Substitutions in a minibinder against a DUF1643 protein

The target was a DUF1643 domain-containing protein from Bacillaceae.

Target sequence: MASKPKSLQYYRIVNDDSINNYRYLLSFKSRNNPISESVSIILMNPSKAGLYNNVEKVDRTIGKVLCWCNSNGYNKVDILNLFPYREPDPENLIKLKSNILMGDYQKCNQIIKDTCDTVDKIIIAWGNCEGIVPSIVQERVEYIFSLLDINKVFHVGEKTETGNPRHGRMWNGNPTLNKW

Starting binder sequence: MIKEAIKELREIQRGVAGSAFDVALLEEVLEIAGASDEAQSRAYSIRMSLRKILFDIKKVLDELYREDAQ

Co-folded model of the target and the binder:
């Protein structure tokens, strides 16, 4: 008998704002720690994790993020993305026109701003953004920073060799939270 | 007040950064459509001008943050 993933033993999905190939927000709440800090986490783009016909699914990326969050006592975890288009394979991402990655651009930006405004800590975790045109990434990141209170911005572990925040899929062990 | 100036400049920053992102998308559209070298070069120059504006905005913000911390 397969056991429930450890991350789903710690957290349940309380919001999945998705339509077609886009996910704008995926929110989790701790099953065991209702009175602690909330955190927003900004990844590159959505993975396969989500709520499908009332079935909770997680994958390796979200599993690592949630395990880290549980080890660090976060009650509510909001997963946001630079680009709301769900495609985990960079070989498939690079084939898409970049405007397709944004979906409903105004909705995406508003959700990021509104969600991040409700927390004291925002963790950026988008990695090197492989599979997306570099100039598009550069300007998207610049825009996202213009939405955020920089005093709330953190990253986990060490930056990548090119100076980007470590992607959540690389949060092995219990790496430290660092001010950006 | 310094805090209100920071807030207003951050709103300006957001607008300029959004425009720069839109121009980056436009550059891709122009390339795919096979637009002239001149059109593509001018779009790139627009984005570079917007980035220079963002650089200057960041410089002003740095000064305002220092003044606010005093």
């Amino acid at each position: 008998m397969a056991s429930k993933p450890k991350s789903l033993q710690y957290y349940r999905i309380v919001n999945d704002d998705s339509i077609n190939n886009y996910r704008y927000l995926l929110s989790f709440k701790s099953r065991n720690n209702p009175i602690s800090e909330s955190v927003s986490i900004i990844l590159m783009n959505p993975s396969k994790a989500g709520l499908y016909n009332n079935v909770e699914k997680v994958d390796r990326t979200i599993g690592k993020v949630l395990c880290w969050c549980n080890s660090n006592g976060y009650n509510k975890v909001d997963i946001l993305n630079l680009f709301p288009y769900r495609e985990p394979d960079p070989e498939n991402l690079i084939k898409l026109k970049s405007n397709i990655l944004m979906g409903d651009y105004q909705k995406c930006n508003q959700i990021i701003k509104d969600t991040c405004d409700t927390v004291d800590k925002i963790i950026i975790a988008w990695g090197n953004c492989e599979g997306i045109v570099p100039s598009i990434v550069q300007e998207r990141v610049e825009y996202i920073f213009s939405l955020l209170d920089i005093n709330k911005v953190f990253h986990v572990g060490e930056k990548t060799e090119t100076g980007n925040p470590r992607h959540g899929r690389m949060w092995n062990g219990n790496p430290t939270l660092n001010k950006w | 007040m310094i805090k209100e100036a920071i807030k207003e400049l951050r709103e300006i920053q957001r607008g300029v950064a959004g425009s720069a992102f839109d121009v980056a998308l436009l550059e891709e559209v122009l390339e795919i459509a096979g637009a002239s070298d001149e059109a593509q070069s001018r779009a790139y120059s627009i984005r570079m001008s917007l980035r220079k504006i963002l650089f200057d905005i960041k410089k002003v913000l740095d000064e305002l943050y220092r003044e606010d911390a005093q």

All structures and outcomes below were computed, not measured, and real binding may differ.

Design 1. Once Gly18Ser + Ile32Glu + Leu54Gly were in the binder, predicted affinity was lower than for the parent sequence, the best so far and here the starting one. Ser18 settled against target Tyr143, and Glu32 added a salt bridge to target Lys97. However, binder positions 17 and 54 both lost touch with target Glu142. Glycine tends to destabilize helices, so Gly54 may have outweighed the new contacts, although it was not tested alone.

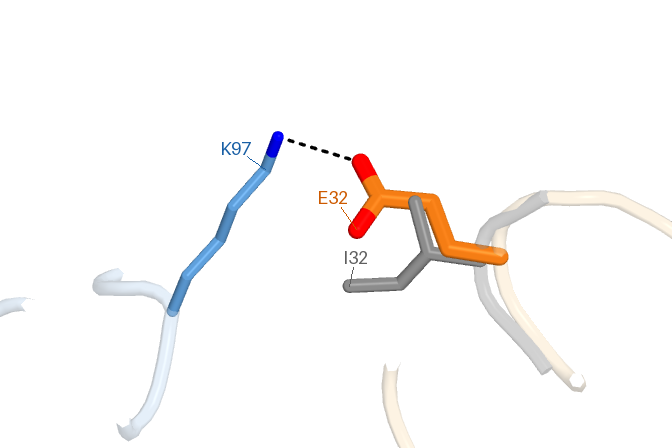
Ile32Glu beside target Lys97, with the old side chain gray, the new one orange and target residues blue. Each close-up shows one of several predicted models, with close polar atoms joined by dashes; the text follows the consensus of the predictions, so the two can differ.

Design 2. Under Leu25Phe + Arg47His, the modelled interface became far weaker, and the binder could not be placed reliably. In the parent sequence, Leu25 lay against target Ser98 and Ile136, while Arg47 formed a salt bridge with target Glu139. Histidine is shorter and mostly uncharged, so it probably could not keep that bridge, and the bulkier phenylalanine may have crowded its site.

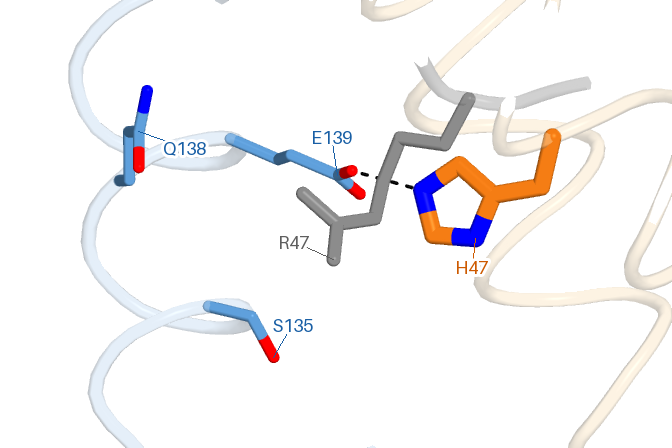
Arg47His with target Ser135, Gln138 and Glu139.

Design 3. Introducing Arg14Val raised predicted binding, and this design became the parent sequence. Valine kept arginine's contacts with target Ser146 and Leu147 but gave up Tyr143 and a hydrogen bond to the Ser146 backbone. Elsewhere, binder Phe21 reached target Tyr143, binder Asp22 hydrogen-bonded to target Tyr105, and binder Glu28 met target Ile136. The benefit may have come from a small resettling of the first helix more than from valine's own contacts.

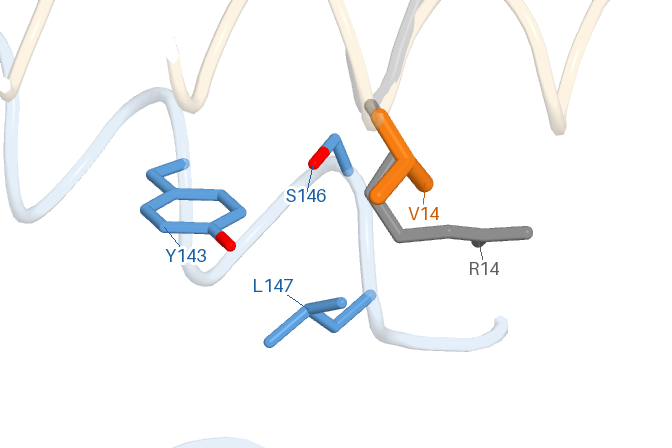
Arg14Val with target Tyr143, Ser146 and Leu147.

Design 4. With Glu8Gln + Gln13Tyr + Ile32Arg, recognition of the target was expected to deteriorate. Tyr13 stayed against target Ser146 and added a hydrogen bond to Glu142, Arg32 still touched target Lys97, and position 8 remained off the interface. Meanwhile, binder Arg10, Val14 and Phe21 lost their links to target Ser146, Leu147 and Tyr143, respectively. That loosening could account for the decline, but could not be assigned to any one substitution.

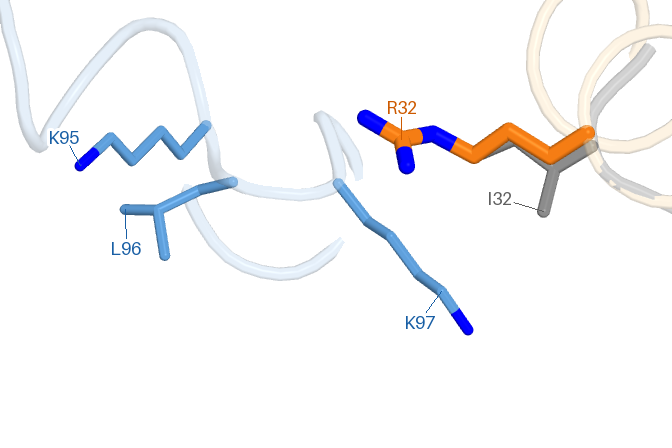
Ile32Arg with target Lys95, Leu96 and Lys97.

Design 5. For Glu11Lys + Val29Met + Asp37Lys, the predicted outcome was a gain of affinity, and all three were carried forward. None of these positions touched the target consistently before or after, so the contacts did not explain the gain. Replacing two acidic residues with lysines made the binder more positive, which might have suited a site containing target Glu139 and Glu142.

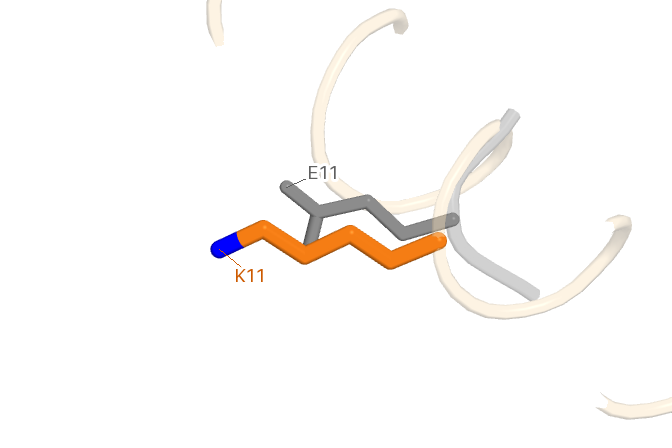
Glu11Lys, with no target residue near enough to be drawn.

Design 6. The computed effect of Arg10Leu + Arg47Lys was unfavorable for binding. Binder Arg10 had hydrogen-bonded to the backbone of target Ser146 and Leu148, which a leucine side chain cannot do. Lys47 still touched target Glu139 but made no salt bridge, suggesting that arginine's longer reach mattered as well as its charge. Binder Ala24 and Glu28 also slipped away from target Ile136.

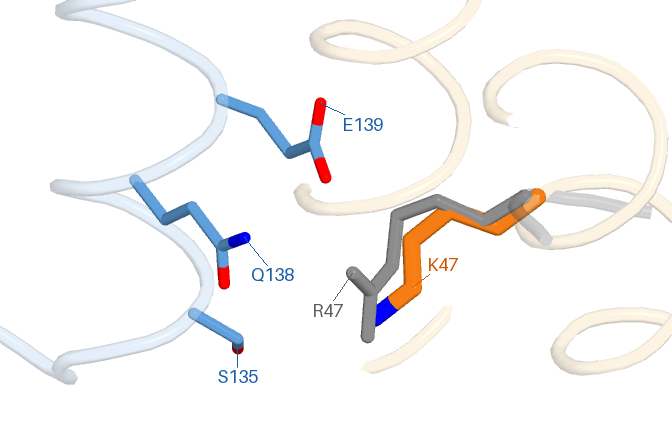
Arg47Lys with target Ser135, Gln138 and Glu139.

Design 7. Once Ala20Arg + Glu28Lys + Arg51Asn were in the sequence, predicted affinity was much lower, and no dependable binding arrangement emerged. Binder Ala20 had only grazed target Glu139, but Glu28 had hydrogen-bonded to the side chain and backbone of target Ser98, and Arg51 had formed a salt bridge with Glu139. Lysine cannot accept hydrogen bonds, and asparagine is short and neutral, so polar anchors on both binder helices were probably lost together.

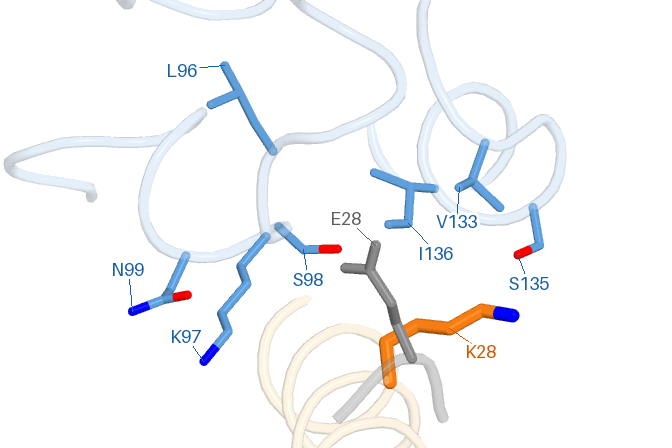
Glu28Lys among target residues including Lys97, Ser98, Val133 and Ile136.

Design 8. Under Glu28Gln + Lys58Asn, the interface was predicted to become weaker. Gln28 preserved the hydrogen bonds to target Ser98 and also touched Lys97, whereas Asn58 lost the salt bridge that lysine had made with target Glu142. That bridge was the most visible cost, although removing a negative charge near target Lys97 could also have contributed.

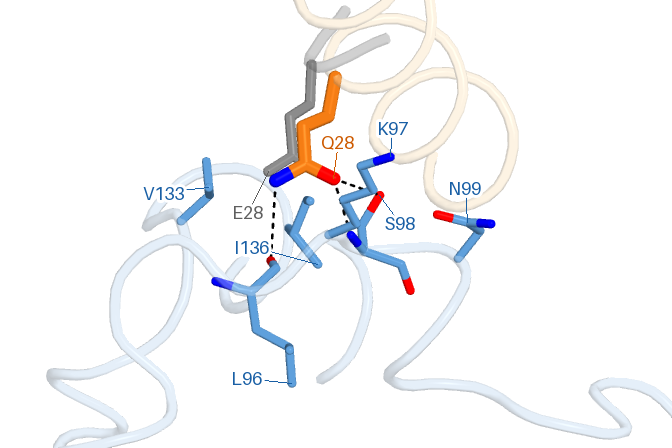
Glu28Gln among target residues including Lys97, Ser98 and Ile136.

Design 9. Introducing Lys59Glu left predicted binding essentially intact, and the parent sequence was kept. Neither side chain at this second-helix position engaged the target. The tolerated charge reversal suggested that overall positive charge was at most a partial explanation for design 5.

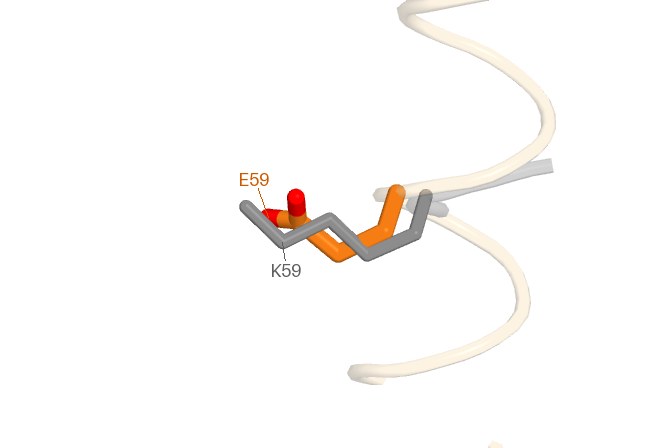
Lys59Glu, with no target residue within drawing range.

Design 10. With Phe21Leu + Glu28Arg, modelled recognition of the target deteriorated sharply. The ring of binder Phe21 had filled a largely hydrophobic site among target Phe83, Met102, Ile136, Glu139, Arg140 and Tyr143, and the smaller leucine reached only Glu139 and Arg140. Arg28 rested against target Val133 and Ile136 but lost the hydrogen bonds to Ser98. An underfilled site and a missing polar anchor were both plausible causes.

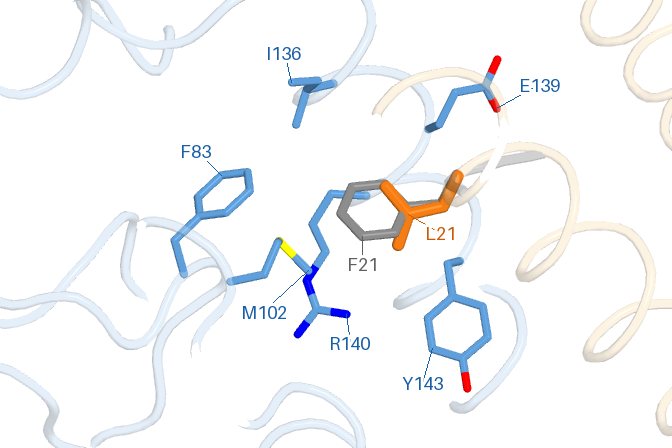
Phe21Leu with target Phe83, Met102, Ile136, Glu139, Arg140 and Tyr143.

Design 11. For Ile32Arg alone, the predicted outcome was no appreciable change in affinity, and it was not adopted. Arginine lay against target Lys97 as isoleucine had, perhaps because flexible side chains can touch while keeping like charges apart. This made it a less likely sole cause of the decline in design 4, though the parent sequence had since changed.

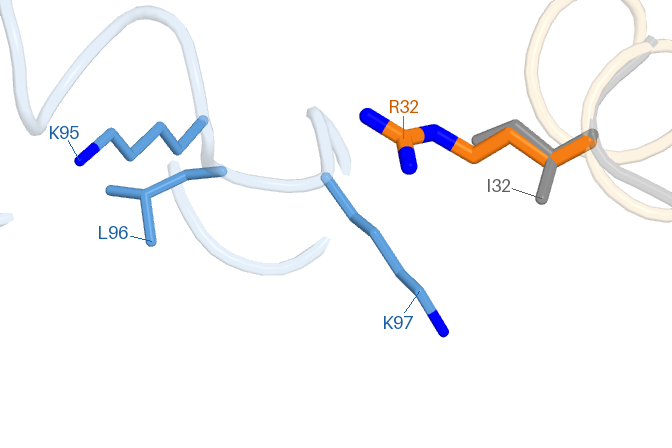
Ile32Arg near target Lys95, Leu96 and Lys97.

Design 12. The computed effect of Asp56Ser was roughly neutral for binding, so the parent sequence stood. Position 56, on the second helix, made no lasting target contact with either residue, and removing its negative charge brought no evident benefit.

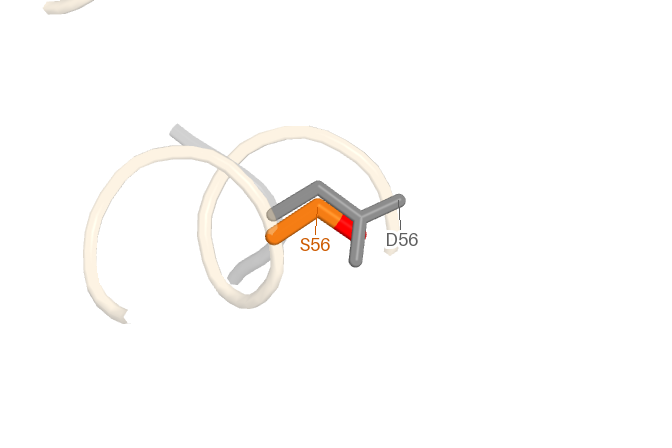
Asp56Ser, with no target residue close enough to show.

Design 13. Once Val14Arg + Asp22Asn were in the sequence, predicted affinity was about unchanged, and neither was kept. The restored Arg14 touched target Ser146 and Leu147 just as valine had. Asn22 lost the hydrogen bond to target Tyr105, and binder Phe21 left target Tyr143. These contacts therefore seemed dispensable, and valine's earlier advantage may have depended on the surrounding sequence.

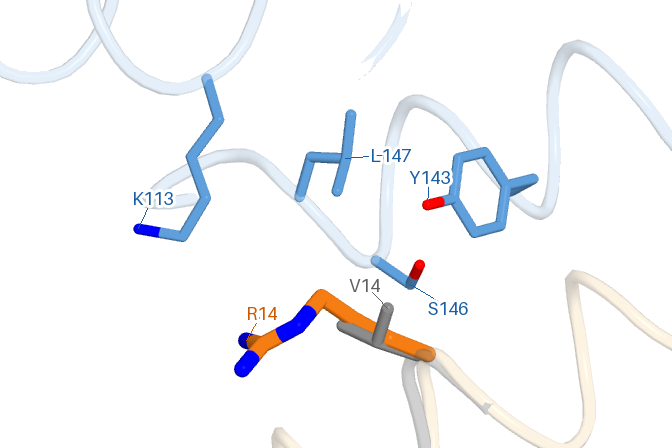
Val14Arg with target Lys113, Tyr143, Ser146 and Leu147.

Design 14. Under Ala24Glu, the predicted interface became far weaker, leaving the binder's position on the target uncertain. The methyl group of binder Ala24 had fitted against target Ile136 and Glu139. Glutamate probably needed more room than this spot allowed, and would have put a negative charge beside both a hydrophobic side chain and another acid.

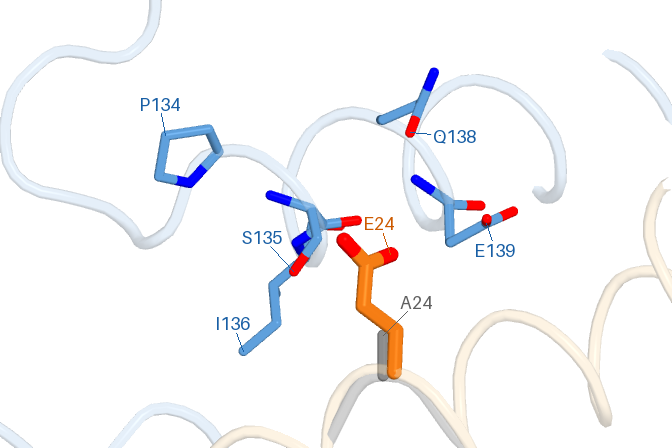
Ala24Glu laid onto the earlier design's pose, with target residues including Ile136 and Glu139.

Design 15. Introducing Arg51Ile greatly lowered predicted binding, and no trustworthy complex was obtained. Binder Arg51 had lain along target Gln138 and Glu139, forming a salt bridge with the latter. Short, nonpolar isoleucine could not supply that pairing. This single substitution pointed to Arg51 as an anchor, and suggested that its loss might have sufficed to undo design 7.

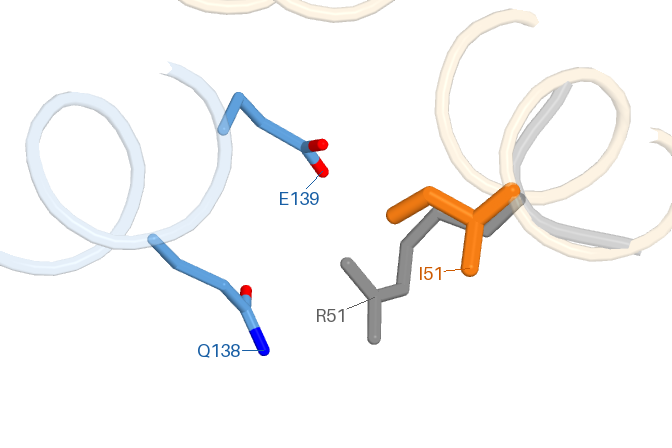
Arg51Ile laid onto the earlier design's pose, with target Gln138 and Glu139.

Design 16. With Asp22Met, recognition of the target was expected to continue much as before, and the parent sequence was retained. Methionine merely brushed target Tyr105, to which aspartate had hydrogen-bonded, and binder Phe21 again lost target Tyr143. As in design 13, these interactions appeared to contribute little.

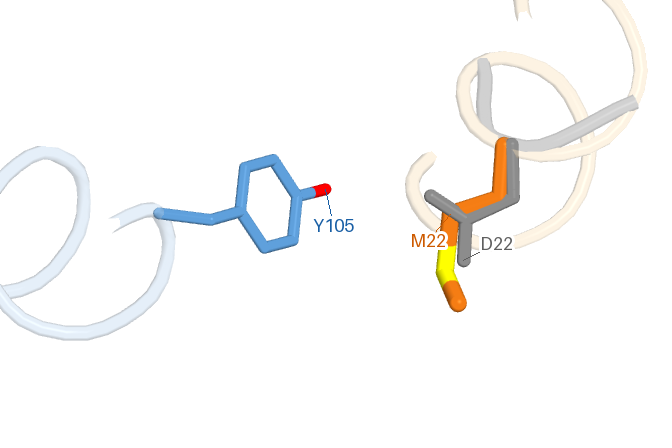
Asp22Met beside target Tyr105.

Design 17. For Gln13Tyr + Glu31Arg, the predicted outcome was a gain of affinity, and this design became the parent sequence. Tyr13 lay against target Ser146 as glutamine had, while Arg31 came near target Lys97, a like-charge pairing that would not itself explain a gain. Binder Arg10 lost its hydrogen bonds to the target backbone, but binder Leu25 gained target Leu101 and Tyr105, and binder Glu28 also reached Leu101. A shift toward this hydrophobic patch may have been responsible. Neither substitution was tested alone, and Tyr13 had also appeared in the less favorable design 4.

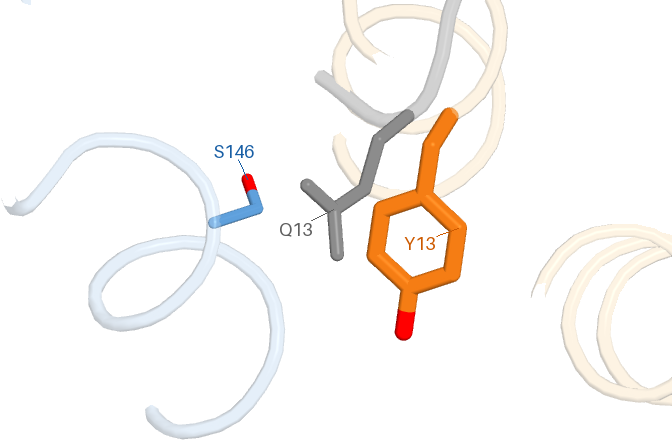
Gln13Tyr beside target Ser146.

Design 18. The computed effect of Val14Ala + Asp56Ser + Val60Ile was close to neutral for binding, and none was carried forward. Ala14 only skimmed target Tyr143 and Ser146, where valine had rested against Ser146, and positions 56 and 60 stayed clear of the target. Binder Arg51 lost its close packing with target Glu139, though no loss of the salt bridge was seen. Position 14 again seemed tolerant of different sizes.

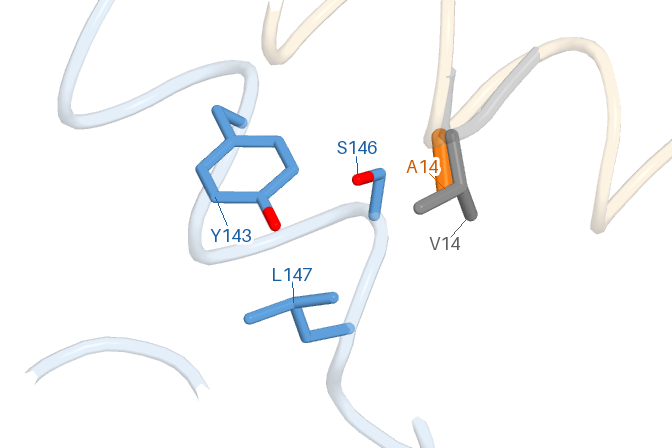
Val14Ala with target Tyr143, Ser146 and Leu147.

The best overall was design 17, which carried Glu11Lys + Gln13Tyr + Arg14Val + Val29Met + Glu31Arg + Asp37Lys. It was predicted to bind far better than the starting sequence, with a confidently modelled interface in which binder Met29 also touched target Leu101.

Final binder sequence: MIKEAIKELRKIYVGVAGSAFDVALLEEMLRIAGASKEAQSRAYSIRMSLRKILFDIKKVLDELYREDAQ

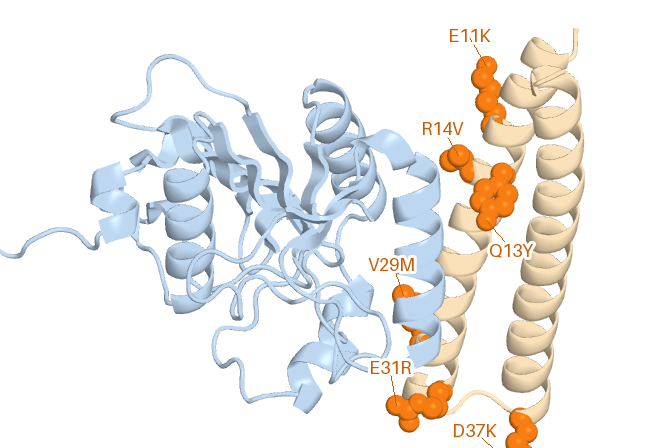
The whole final complex, with the target pale blue, the binder pale orange and side chains that differ from the start as orange spheres.

The predictions favored a first helix with a close hydrophobic fit to the target: an aromatic ring at binder position 21 against target Phe83, Tyr105 and Arg140, a small alanine at 24 against Ile136 and Glu139, and leucine at 25 against Leu101, Tyr105 and Ile136. Glutamate was preferred at binder position 28, which finished against target Leu101, Val133 and Ile136. On the second helix, they favored arginines at 47 and 51, pairing with target Glu139 and, for Arg51, also Glu142. Binder positions 14, 22, 32, 56 and 59 were more forgiving.

The clearest things to avoid, each shown by a single substitution, were a larger acidic residue at binder position 24 and a nonpolar replacement for Arg51. On evidence from combined substitutions only, the predictions also disfavored shrinking Phe21, enlarging Leu25, making position 28 positive, and shortening Arg47 or Lys58.